A lone tryptophan set in a glycine-rich loop was the landmark of this site, a broad, flat aromatic side chain with small residues on either side of it. The loop belonged to a DUF5615 domain-containing protein from Acidobacteriota, and the binder set against it was a nanobody, a single antibody domain that usually meets its target through three loops, CDR1, CDR2 and CDR3. Every structure and every effect described here was computed, by comparing interface scores from a structure prediction model, and nothing was measured. Whether any of these designs binds in reality is unknown.

Target sequence: MRLLLDECVPKRLKQELLGHETKTVQDMGWAGITNGALLRLADGQFDALLTVDQGIEYQQNLSGLRIGVVVMRAPSNDVDDLRPLLPDVEQALAQVRPGEIAHV

Starting nanobody: QVQLAESGGGLVQPGGSLRLSCSASGGYGILHYMGWYRQAPGKQRELVASIALTYGDITNYADSVKGRFTISRDNVEKRVYLEMNNLKPEDTAVYYCNAASRDDLYWGQGTQVTVSS

Structure prediction before any mutation:
Amino acid sequence: MRLLLDECVPKRLKQELLGHETKTVQDMGWAGITNGALLRLADGQFDALLTVDQGIEYQQNLSGLRIGVVVMRAPSNDVDDLRPLLPDVEQALAQVRPGEIAHV
Amino acid sequence: QVQLAESGGGLVQPGGSLRLSCSASGGYGILHYMGWYRQAPGKQRELVASIALTYGDITNYADSVKGRFTISRDNVEKRVYLEMNNLKPEDTAVYYCNAASRDDLYWGQGTQVTVSS
Repeated sequence: MRLLLDECVPKRLKQELLGHETKTVQDMGWAGITNGALLRLADGQFDALLTVDQGIEYQQNLSGLRIGVVVMRAPSNDVDDLRPLLPDVEQALAQVRPGEIAHV
Repeated sequence: QVQLAESGGGLVQPGGSLRLSCSASGGYGILHYMGWYRQAPGKQRELVASIALTYGDITNYADSVKGRFTISRDNVEKRVYLEMNNLKPEDTAVYYCNAASRDDLYWGQGTQVTVSS
């Protein structure tokens, strides 16, 4: 699937998600853009956003969007703390519906 | 506030070239990003090219246009350009300039590019 990694997700994680067409916010030149604008910009170009921003569900109304969101919950944003979540991330990416937020 | 105006679209033969221009008035300095999208009839809007305005002029291109299209910017004129070379009938679409500030998106009205076969 077409997967967008949020700005705070370490770019090294791309190497661990090889079954996807994965790009970062930085790869797209979208650094510094907040969640609301980011989701609207990514909609129609990406199938899912992978983020560590646990507040996104309280900040954003995703109804009407096709992009899904997967939120990782980890002790830090370090790649070593995120890597153990990847099996659950892959399952969530396979199951997330348009406009839905999944937590792992 | 921020207003985007496109120019440079038109009719061109396969193999030809066009240069699109997008001017940003009322707030160029707050923009983090400018880019070009296109939408052909019956298809979804797709990214063509983008350029970051805050750091390093990072550019991105759709795979279908790599090597043929070049995005650039002119900070003095407050414009972004799309140089389109070796145009193909598949490039026929309405091309939209877009931009993003930190919190908002802006779109132009679109300009038609037609590549006749």

Residues were numbered sequentially along each chain, so the nanobody numbers did not follow an antibody scheme. On the target, the tryptophan was Trp30, in a loop running from Gly29 to Thr34. Helix residues Met28, Ala37, Arg40 and Leu41 lay around it, giving a mostly hydrophobic surface with polar groups at Thr34, Gln45 and Arg66. The starting nanobody was the first reference. The model could not place it reliably on the target, so its contacts could not be read.

The first mutant was p.Ala52His + p.Ser101Val, one substitution in CDR2 and one in CDR3. Neither old residue had a dependable contact to lose. The mutant came out behind in the prediction, and the reference stayed. The new side chains had no trustworthy placement either. Histidine is much bulkier than alanine, which may have counted against it at position 52.

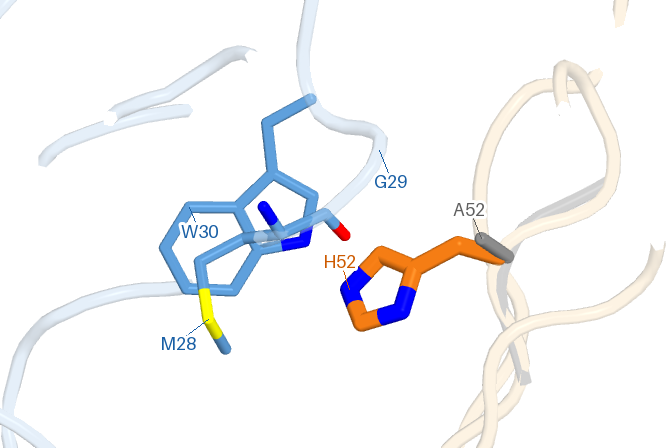
The p.Ala52His substitution, with the old side chain in gray, the new one in orange and target residues Met28, Gly29 and Trp30 in blue; the old binder is laid onto the new pose. Dashes in these pictures mark polar contacts in a single prediction; the discussion ignores those that don't recur across predictions.

Next came p.His32Ser, in CDR1 of the nanobody. It replaced an aromatic ring with a small polar group, again from a reference without readable contacts. Predicted binding was weaker, and the substitution was dropped. Ser32 could not be placed with confidence. The loss of the ring is a plausible cause.

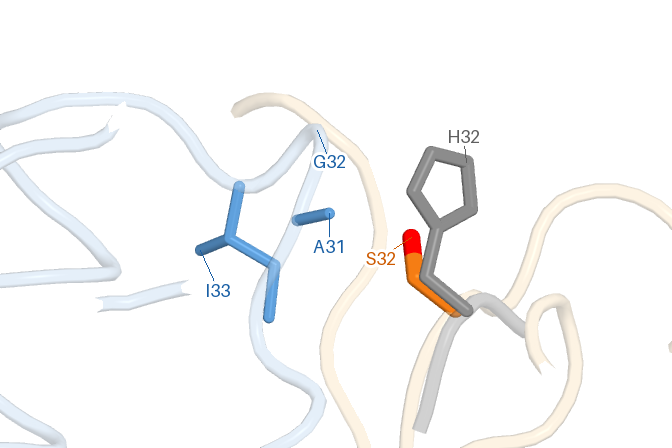
The p.His32Ser substitution, with target residues Ala31, Gly32 and Ile33.

The mutant p.Asp103Gln + p.Leu105Trp changed two CDR3 residues, turning an acid into a neutral amide and a leucine into a larger aromatic. What the old pair touched was uncertain. The modelled interaction got weaker, so the reference was kept. No contacts could be assigned to Gln103 or Trp105. Losing the negative charge at 103 may have hurt, but the two effects could not be separated.

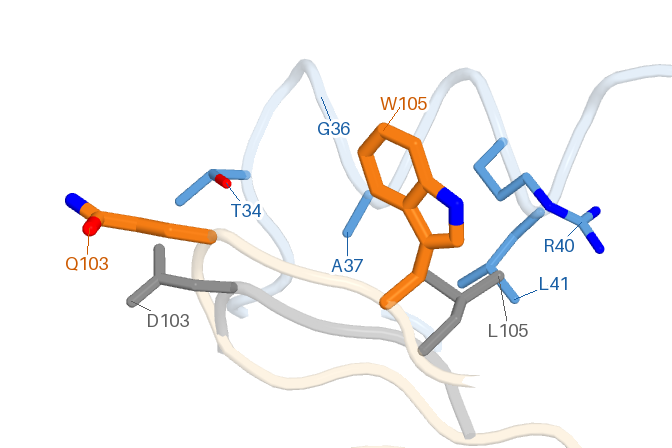
The p.Asp103Gln and p.Leu105Trp substitutions, with target residues Thr34, Gly36, Ala37, Arg40 and Leu41.

In p.Tyr33Arg + p.Ile58Gln, a CDR1 tyrosine became a positively charged arginine and a CDR2 isoleucine became a polar glutamine. Neither original side chain had a settled position. The mutant was predicted to bind worse than the reference, which remained in place. The new pose was no clearer. Replacing hydrophobic Ile58 with a polar residue was perhaps part of the problem.

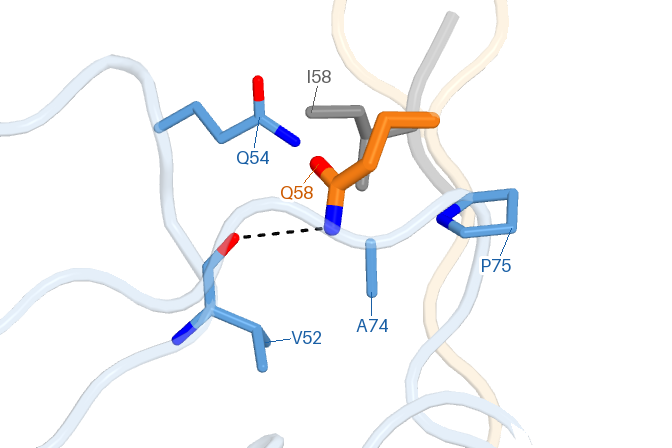
The p.Ile58Gln substitution, with target residues Val52, Gln54, Ala74 and Pro75; the old binder is laid onto the new pose.

The same tyrosine changed again in p.Tyr33Pro + p.Arg102Leu, this time together with a CDR3 arginine. The old contacts were still unresolved. The prediction put this mutant behind too, and it was not carried forward. Pro33 and Leu102 gave no interpretable contacts. Removing the positive charge at 102 could have contributed, though the pair did not isolate it.

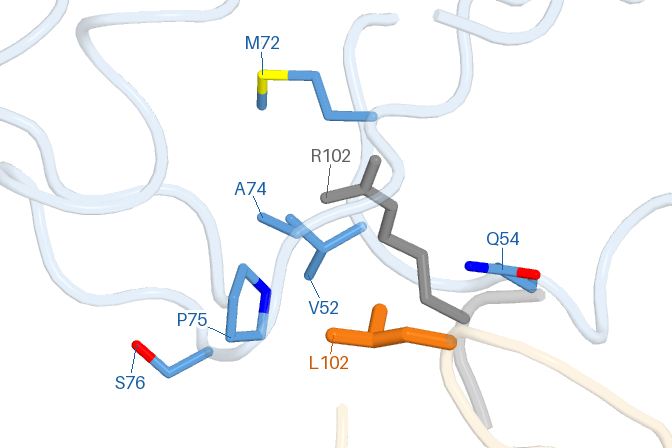
The p.Arg102Leu substitution, with target residues Val52, Gln54, Met72, Ala74, Pro75 and Ser76; the old binder is laid onto the new pose.

The mutant p.His32Tyr + p.Tyr55Arg exchanged one aromatic for another in CDR1 and removed an aromatic from CDR2 in favor of a positive charge. Nothing firm was known about what either old residue met. Predicted binding was about the same, and the reference did not change. With no reliable pose on either side, the contacts could not show whether two effects had cancelled or neither had mattered.

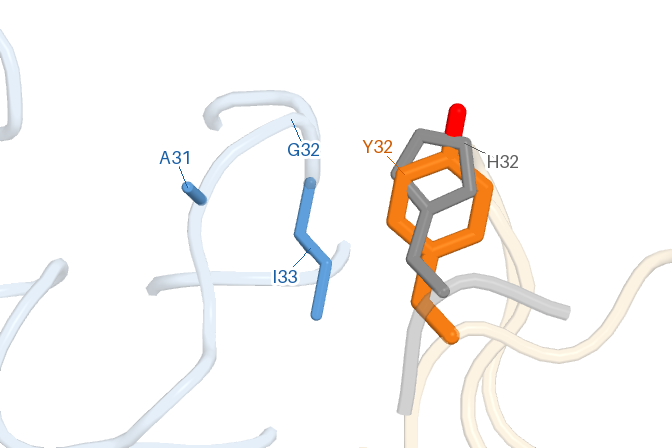
The p.His32Tyr substitution, with target residues Ala31, Gly32 and Ile33.

The substitution p.Thr54Arg, in CDR2, put a long, charged side chain where a short polar one had been. Thr54 had no dependable contact in the reference. The prediction was essentially level, so the reference stood. Arg54 could not be assigned a partner on the target, and the structures offered no further explanation.

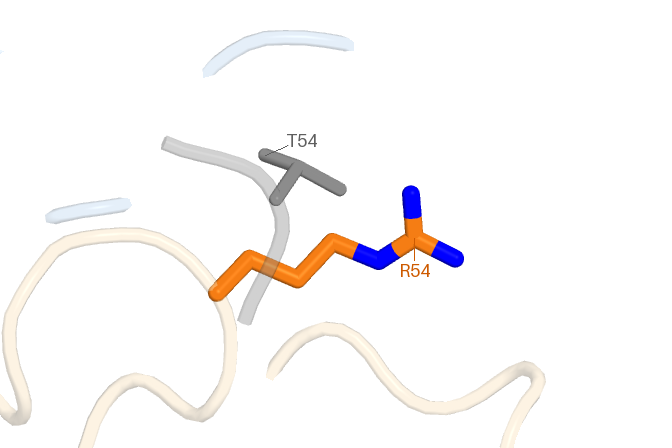
The p.Thr54Arg substitution, with no target residue close enough to be drawn.

In p.Tyr33Val + p.Leu105Ser, CDR1 lost a ring and CDR3 exchanged a hydrophobic side chain for a small polar one. The contacts of the old residues remained unclear. Predicted binding hardly moved, and the pair was left out. Val33 and Ser105 had no confident placement, so the reason for this tolerance stayed open.

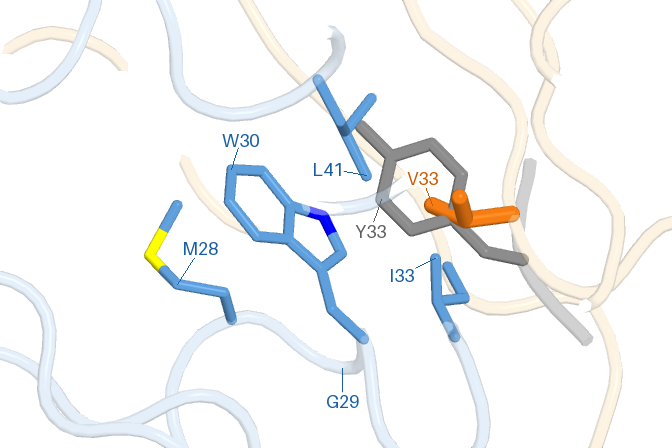
The p.Tyr33Val substitution, with target residues Met28, Gly29, Trp30, Ile33 and Leu41.

The mutant p.Ile58Glu + p.Ala100Val placed an acid in CDR2 and a slightly larger hydrophobic residue in CDR3. Neither position had a readable contact beforehand. The pair was predicted to diminish binding, and the reference was retained. The new contacts were equally uncertain. A charged group in place of hydrophobic Ile58 may have been unfavorable; what Val100 did on its own could not be told.

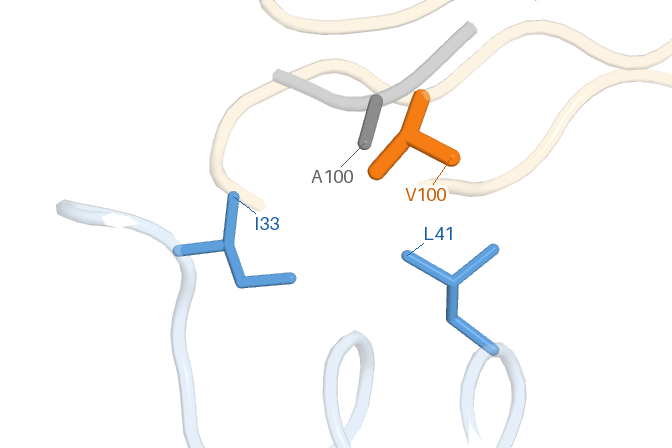
The p.Ala100Val substitution, with target residues Ile33 and Leu41.

The substitution p.Ala52Val returned to CDR2, adding a modest amount of hydrophobic bulk. Ala52 still had no well-defined neighbor on the target. The mutant fell behind in the prediction and was set aside. Val52 was not placed reliably. Because valine and histidine are both larger than alanine, limited room at position 52 would fit both results.

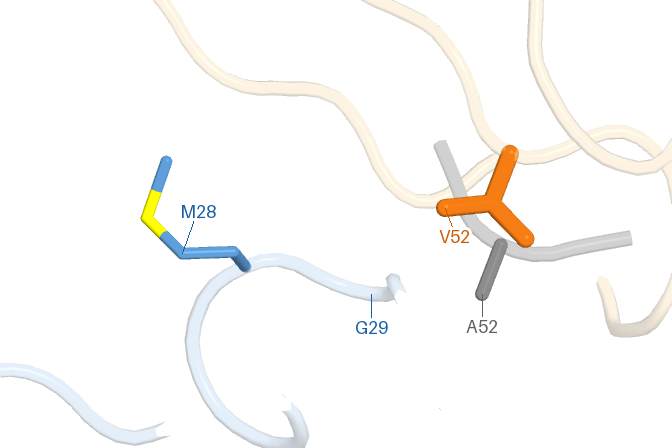
The p.Ala52Val substitution, with target residues Met28 and Gly29.

The mutant p.Ala100Val + p.Ser101Thr enlarged two neighboring CDR3 side chains, each by a small step. Their old contacts could not be read from the reference. This mutant came out ahead in the prediction and became the new reference. Its contacts were now legible: Val100 lay against the target's Ile33 and Leu41, while Thr101 made only slight contact with Ile33 and Ala37. Extra hydrophobic surface at 100 probably helped, although the pair did not divide the credit.

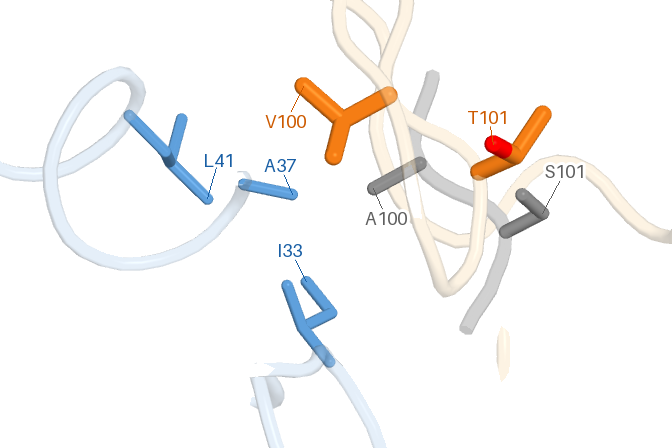
The p.Ala100Val and p.Ser101Thr substitutions, with target residues Ile33, Ala37 and Leu41.

The next mutant, p.Leu105Lys, changed CDR3 alone. In the new reference, Leu105 rested against the target's Arg40 and Leu41. Predicted binding was far weaker, and the reference was unchanged. The model no longer gave a dependable position for residue 105. A positive charge brought near Arg40, in place of a hydrophobic side chain, would be expected to be unwelcome.

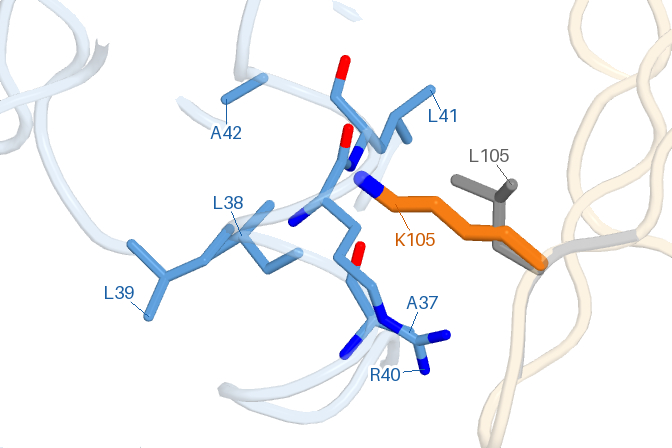
The p.Leu105Lys substitution, with target residues Ala37, Leu38, Leu39, Arg40, Leu41 and Ala42; the mutant is laid onto the earlier design's pose.

The substitution p.His32Tyr was then made by itself in CDR1. His32 had been packing against the target's Gly32 and Ile33. The modelled interaction got much stronger, and this mutant became the reference. Tyr32 packed against the same two residues, so the list of contacts alone did not account for the gain. Tyrosine's larger aromatic side chain may have covered more of that surface.

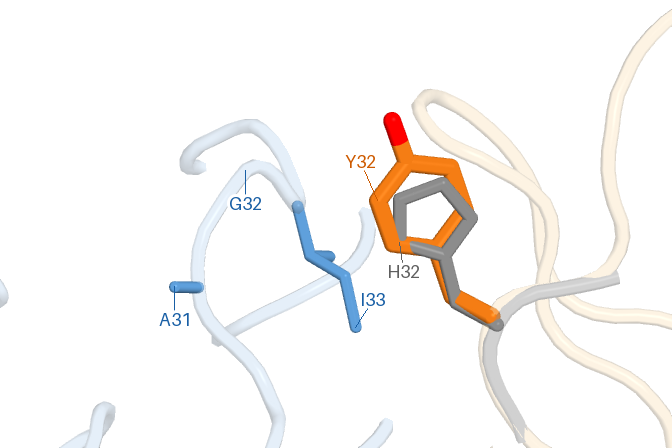
The p.His32Tyr substitution, with target residues Ala31, Gly32 and Ile33.

With Tyr32 in place, p.Tyr28Ser + p.Thr54Val altered one residue in CDR1 and one in CDR2. Tyr28 had no lasting contact with the target, and Thr54 only grazed Gly29. The pair was predicted to boost binding, and both substitutions were carried forward. Neither Ser28 nor Val54 held a steady contact, so the interface did not explain the improvement, nor did it show which substitution mattered.

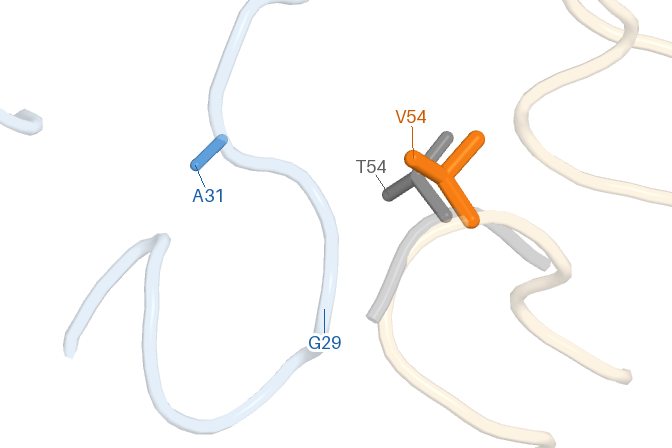
The p.Thr54Val substitution, with target residues Gly29 and Ala31.

The mutant p.Val100Ala + p.Thr101Ser trimmed both CDR3 side chains. Val100 had been lying against the target's Ile33 and Leu41, and Thr101 had touched Ile33 and Ala37 lightly. The mutant was predicted to bind worse, and the reference kept its valine and threonine. Ala100 now made only faint contact with Ile33 and Leu41, while Ser101 kept the light contacts of its predecessor. The smaller hydrophobic surface at 100 is the likelier cause, though both residues had changed.

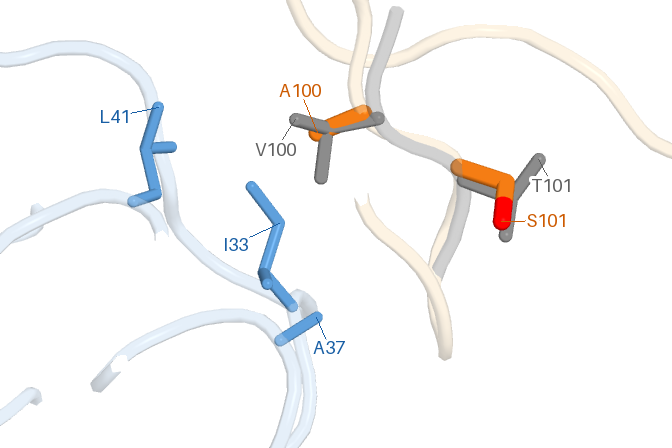
The p.Val100Ala and p.Thr101Ser substitutions, with target residues Ile33, Ala37 and Leu41.

Two charged CDR3 residues were replaced in p.Arg102Leu + p.Asp103Thr. Arg102 had packed against the target's Thr34 and hydrogen-bonded to it through its own backbone, including one backbone-to-backbone bond; Asp103 had also hydrogen-bonded to Thr34. The mutant fell far behind in the prediction and was not adopted. No reliable pose remained in which to find these contacts. The loss of both charges may have been responsible, but the shares of the two positions were not separable.

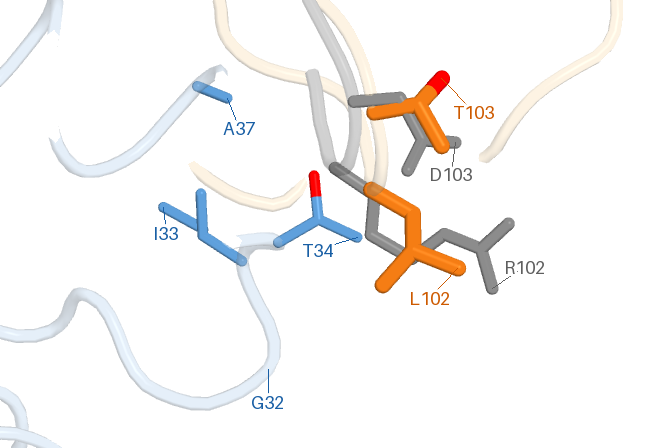
The p.Arg102Leu and p.Asp103Thr substitutions, with target residues Gly32, Ile33, Thr34 and Ala37.

The substitution p.Ile30Arg changed a hydrophobic CDR1 residue to a charged one. Ile30 had made no steady contact with the target. Predicted binding was practically unchanged, and the reference stayed as it was. Arg30 made no steady contact either, which would fit a position where the side chain had little to do with the target.

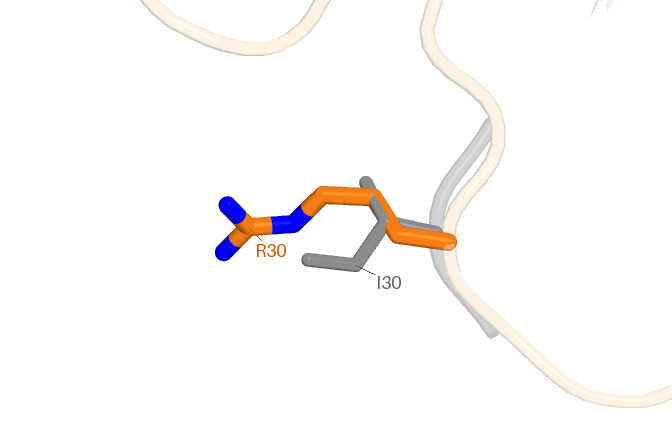
The p.Ile30Arg substitution, with no target residue close enough to be drawn.

The mutant p.Tyr33Ala + p.Leu105Trp combined a CDR1 truncation with a larger CDR3 aromatic. Tyr33 had packed against the target's Trp30 and Leu41 and hydrogen-bonded to Gln45; Leu105 had lain against Arg40 and Leu41. The prediction was far worse, and the reference was kept. Neither new residue could be placed confidently. Alanine has neither ring nor hydroxyl, a possible cause, yet valine lacks both too and had cost nothing alongside p.Leu105Ser in the starting nanobody.

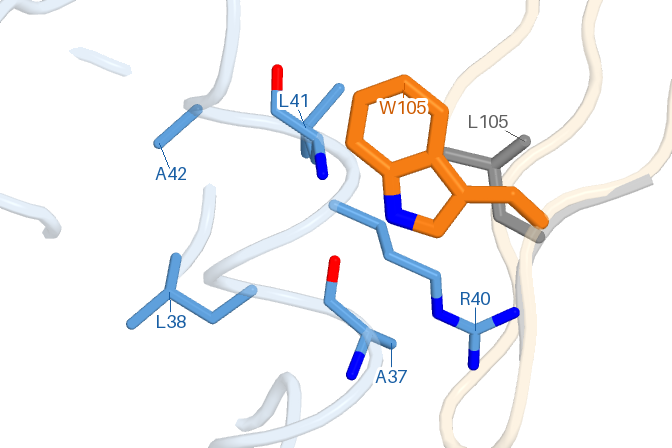
The p.Leu105Trp substitution, with target residues Ala37, Leu38, Arg40, Leu41 and Ala42; the mutant is laid onto the earlier design's pose.

The best design overall was therefore the reference carrying p.Tyr28Ser, p.His32Tyr, p.Thr54Val, p.Ala100Val and p.Ser101Thr. It was predicted to bind far better than the starting nanobody, and its modelled interface was confident.

Best nanobody: QVQLAESGGGLVQPGGSLRLSCSASGGSGILYYMGWYRQAPGKQRELVASIALVYGDITNYADSVKGRFTISRDNVEKRVYLEMNNLKPEDTAVYYCNAVTRDDLYWGQGTQVTVSS

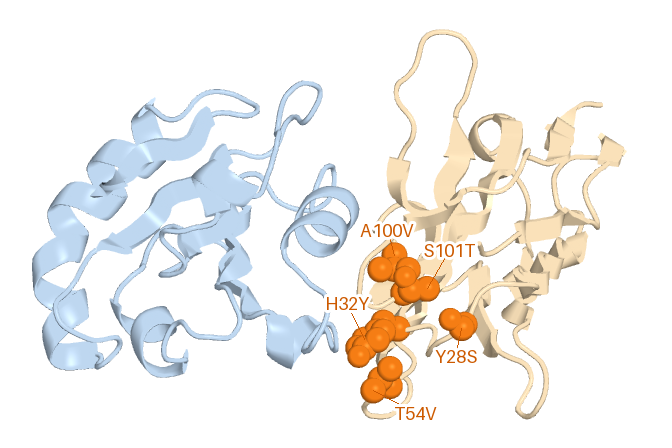
The whole final complex, with the target in pale blue, the binder in pale orange and the side chains that differ from the start as orange spheres.

For this target, the predictions favored a nanobody that covered the hydrophobic surface around Trp30 and kept its polar contacts at the edges. The clearest preference was for an aromatic residue at binder position 32, tyrosine above all, against the target's Gly32 and Ile33. Position 100 favored valine over alanine, facing Ile33 and Leu41, though it always changed along with another residue. Leu105 suited Arg40 and Leu41, and lysine there was the substitution most clearly to avoid. Tryptophan at 105 did poorly only in pairs, and serine was tolerated in one, so those verdicts were softer.

In CDR2, position 52 favored a small residue: alanine packed against the target's Gly29, and valine alone was predicted to weaken binding. Ile58, against Met28, was best left hydrophobic, since glutamine and glutamate both appeared in weaker pairs. Tyr55 packed against Gly29 and Ala31 and hydrogen-bonded to the backbone of Ala31, but its one replacement was neutral within a pair, so its importance was unsettled.

Arg102 and Asp103 were worth keeping for their contacts with Thr34, although neither was tested alone. Tyr33 reached Trp30, Leu41 and Gln45, and most pairs that replaced it did worse, with valine the exception. From the framework, Tyr37 hydrogen-bonded to Gln45, Gln44 hydrogen-bonded to Arg66, and Leu47 packed against Gln45; none of the three was varied. Positions 30 and 54 made little or no contact and accepted arginine without a predicted penalty, which left them freer for other design needs.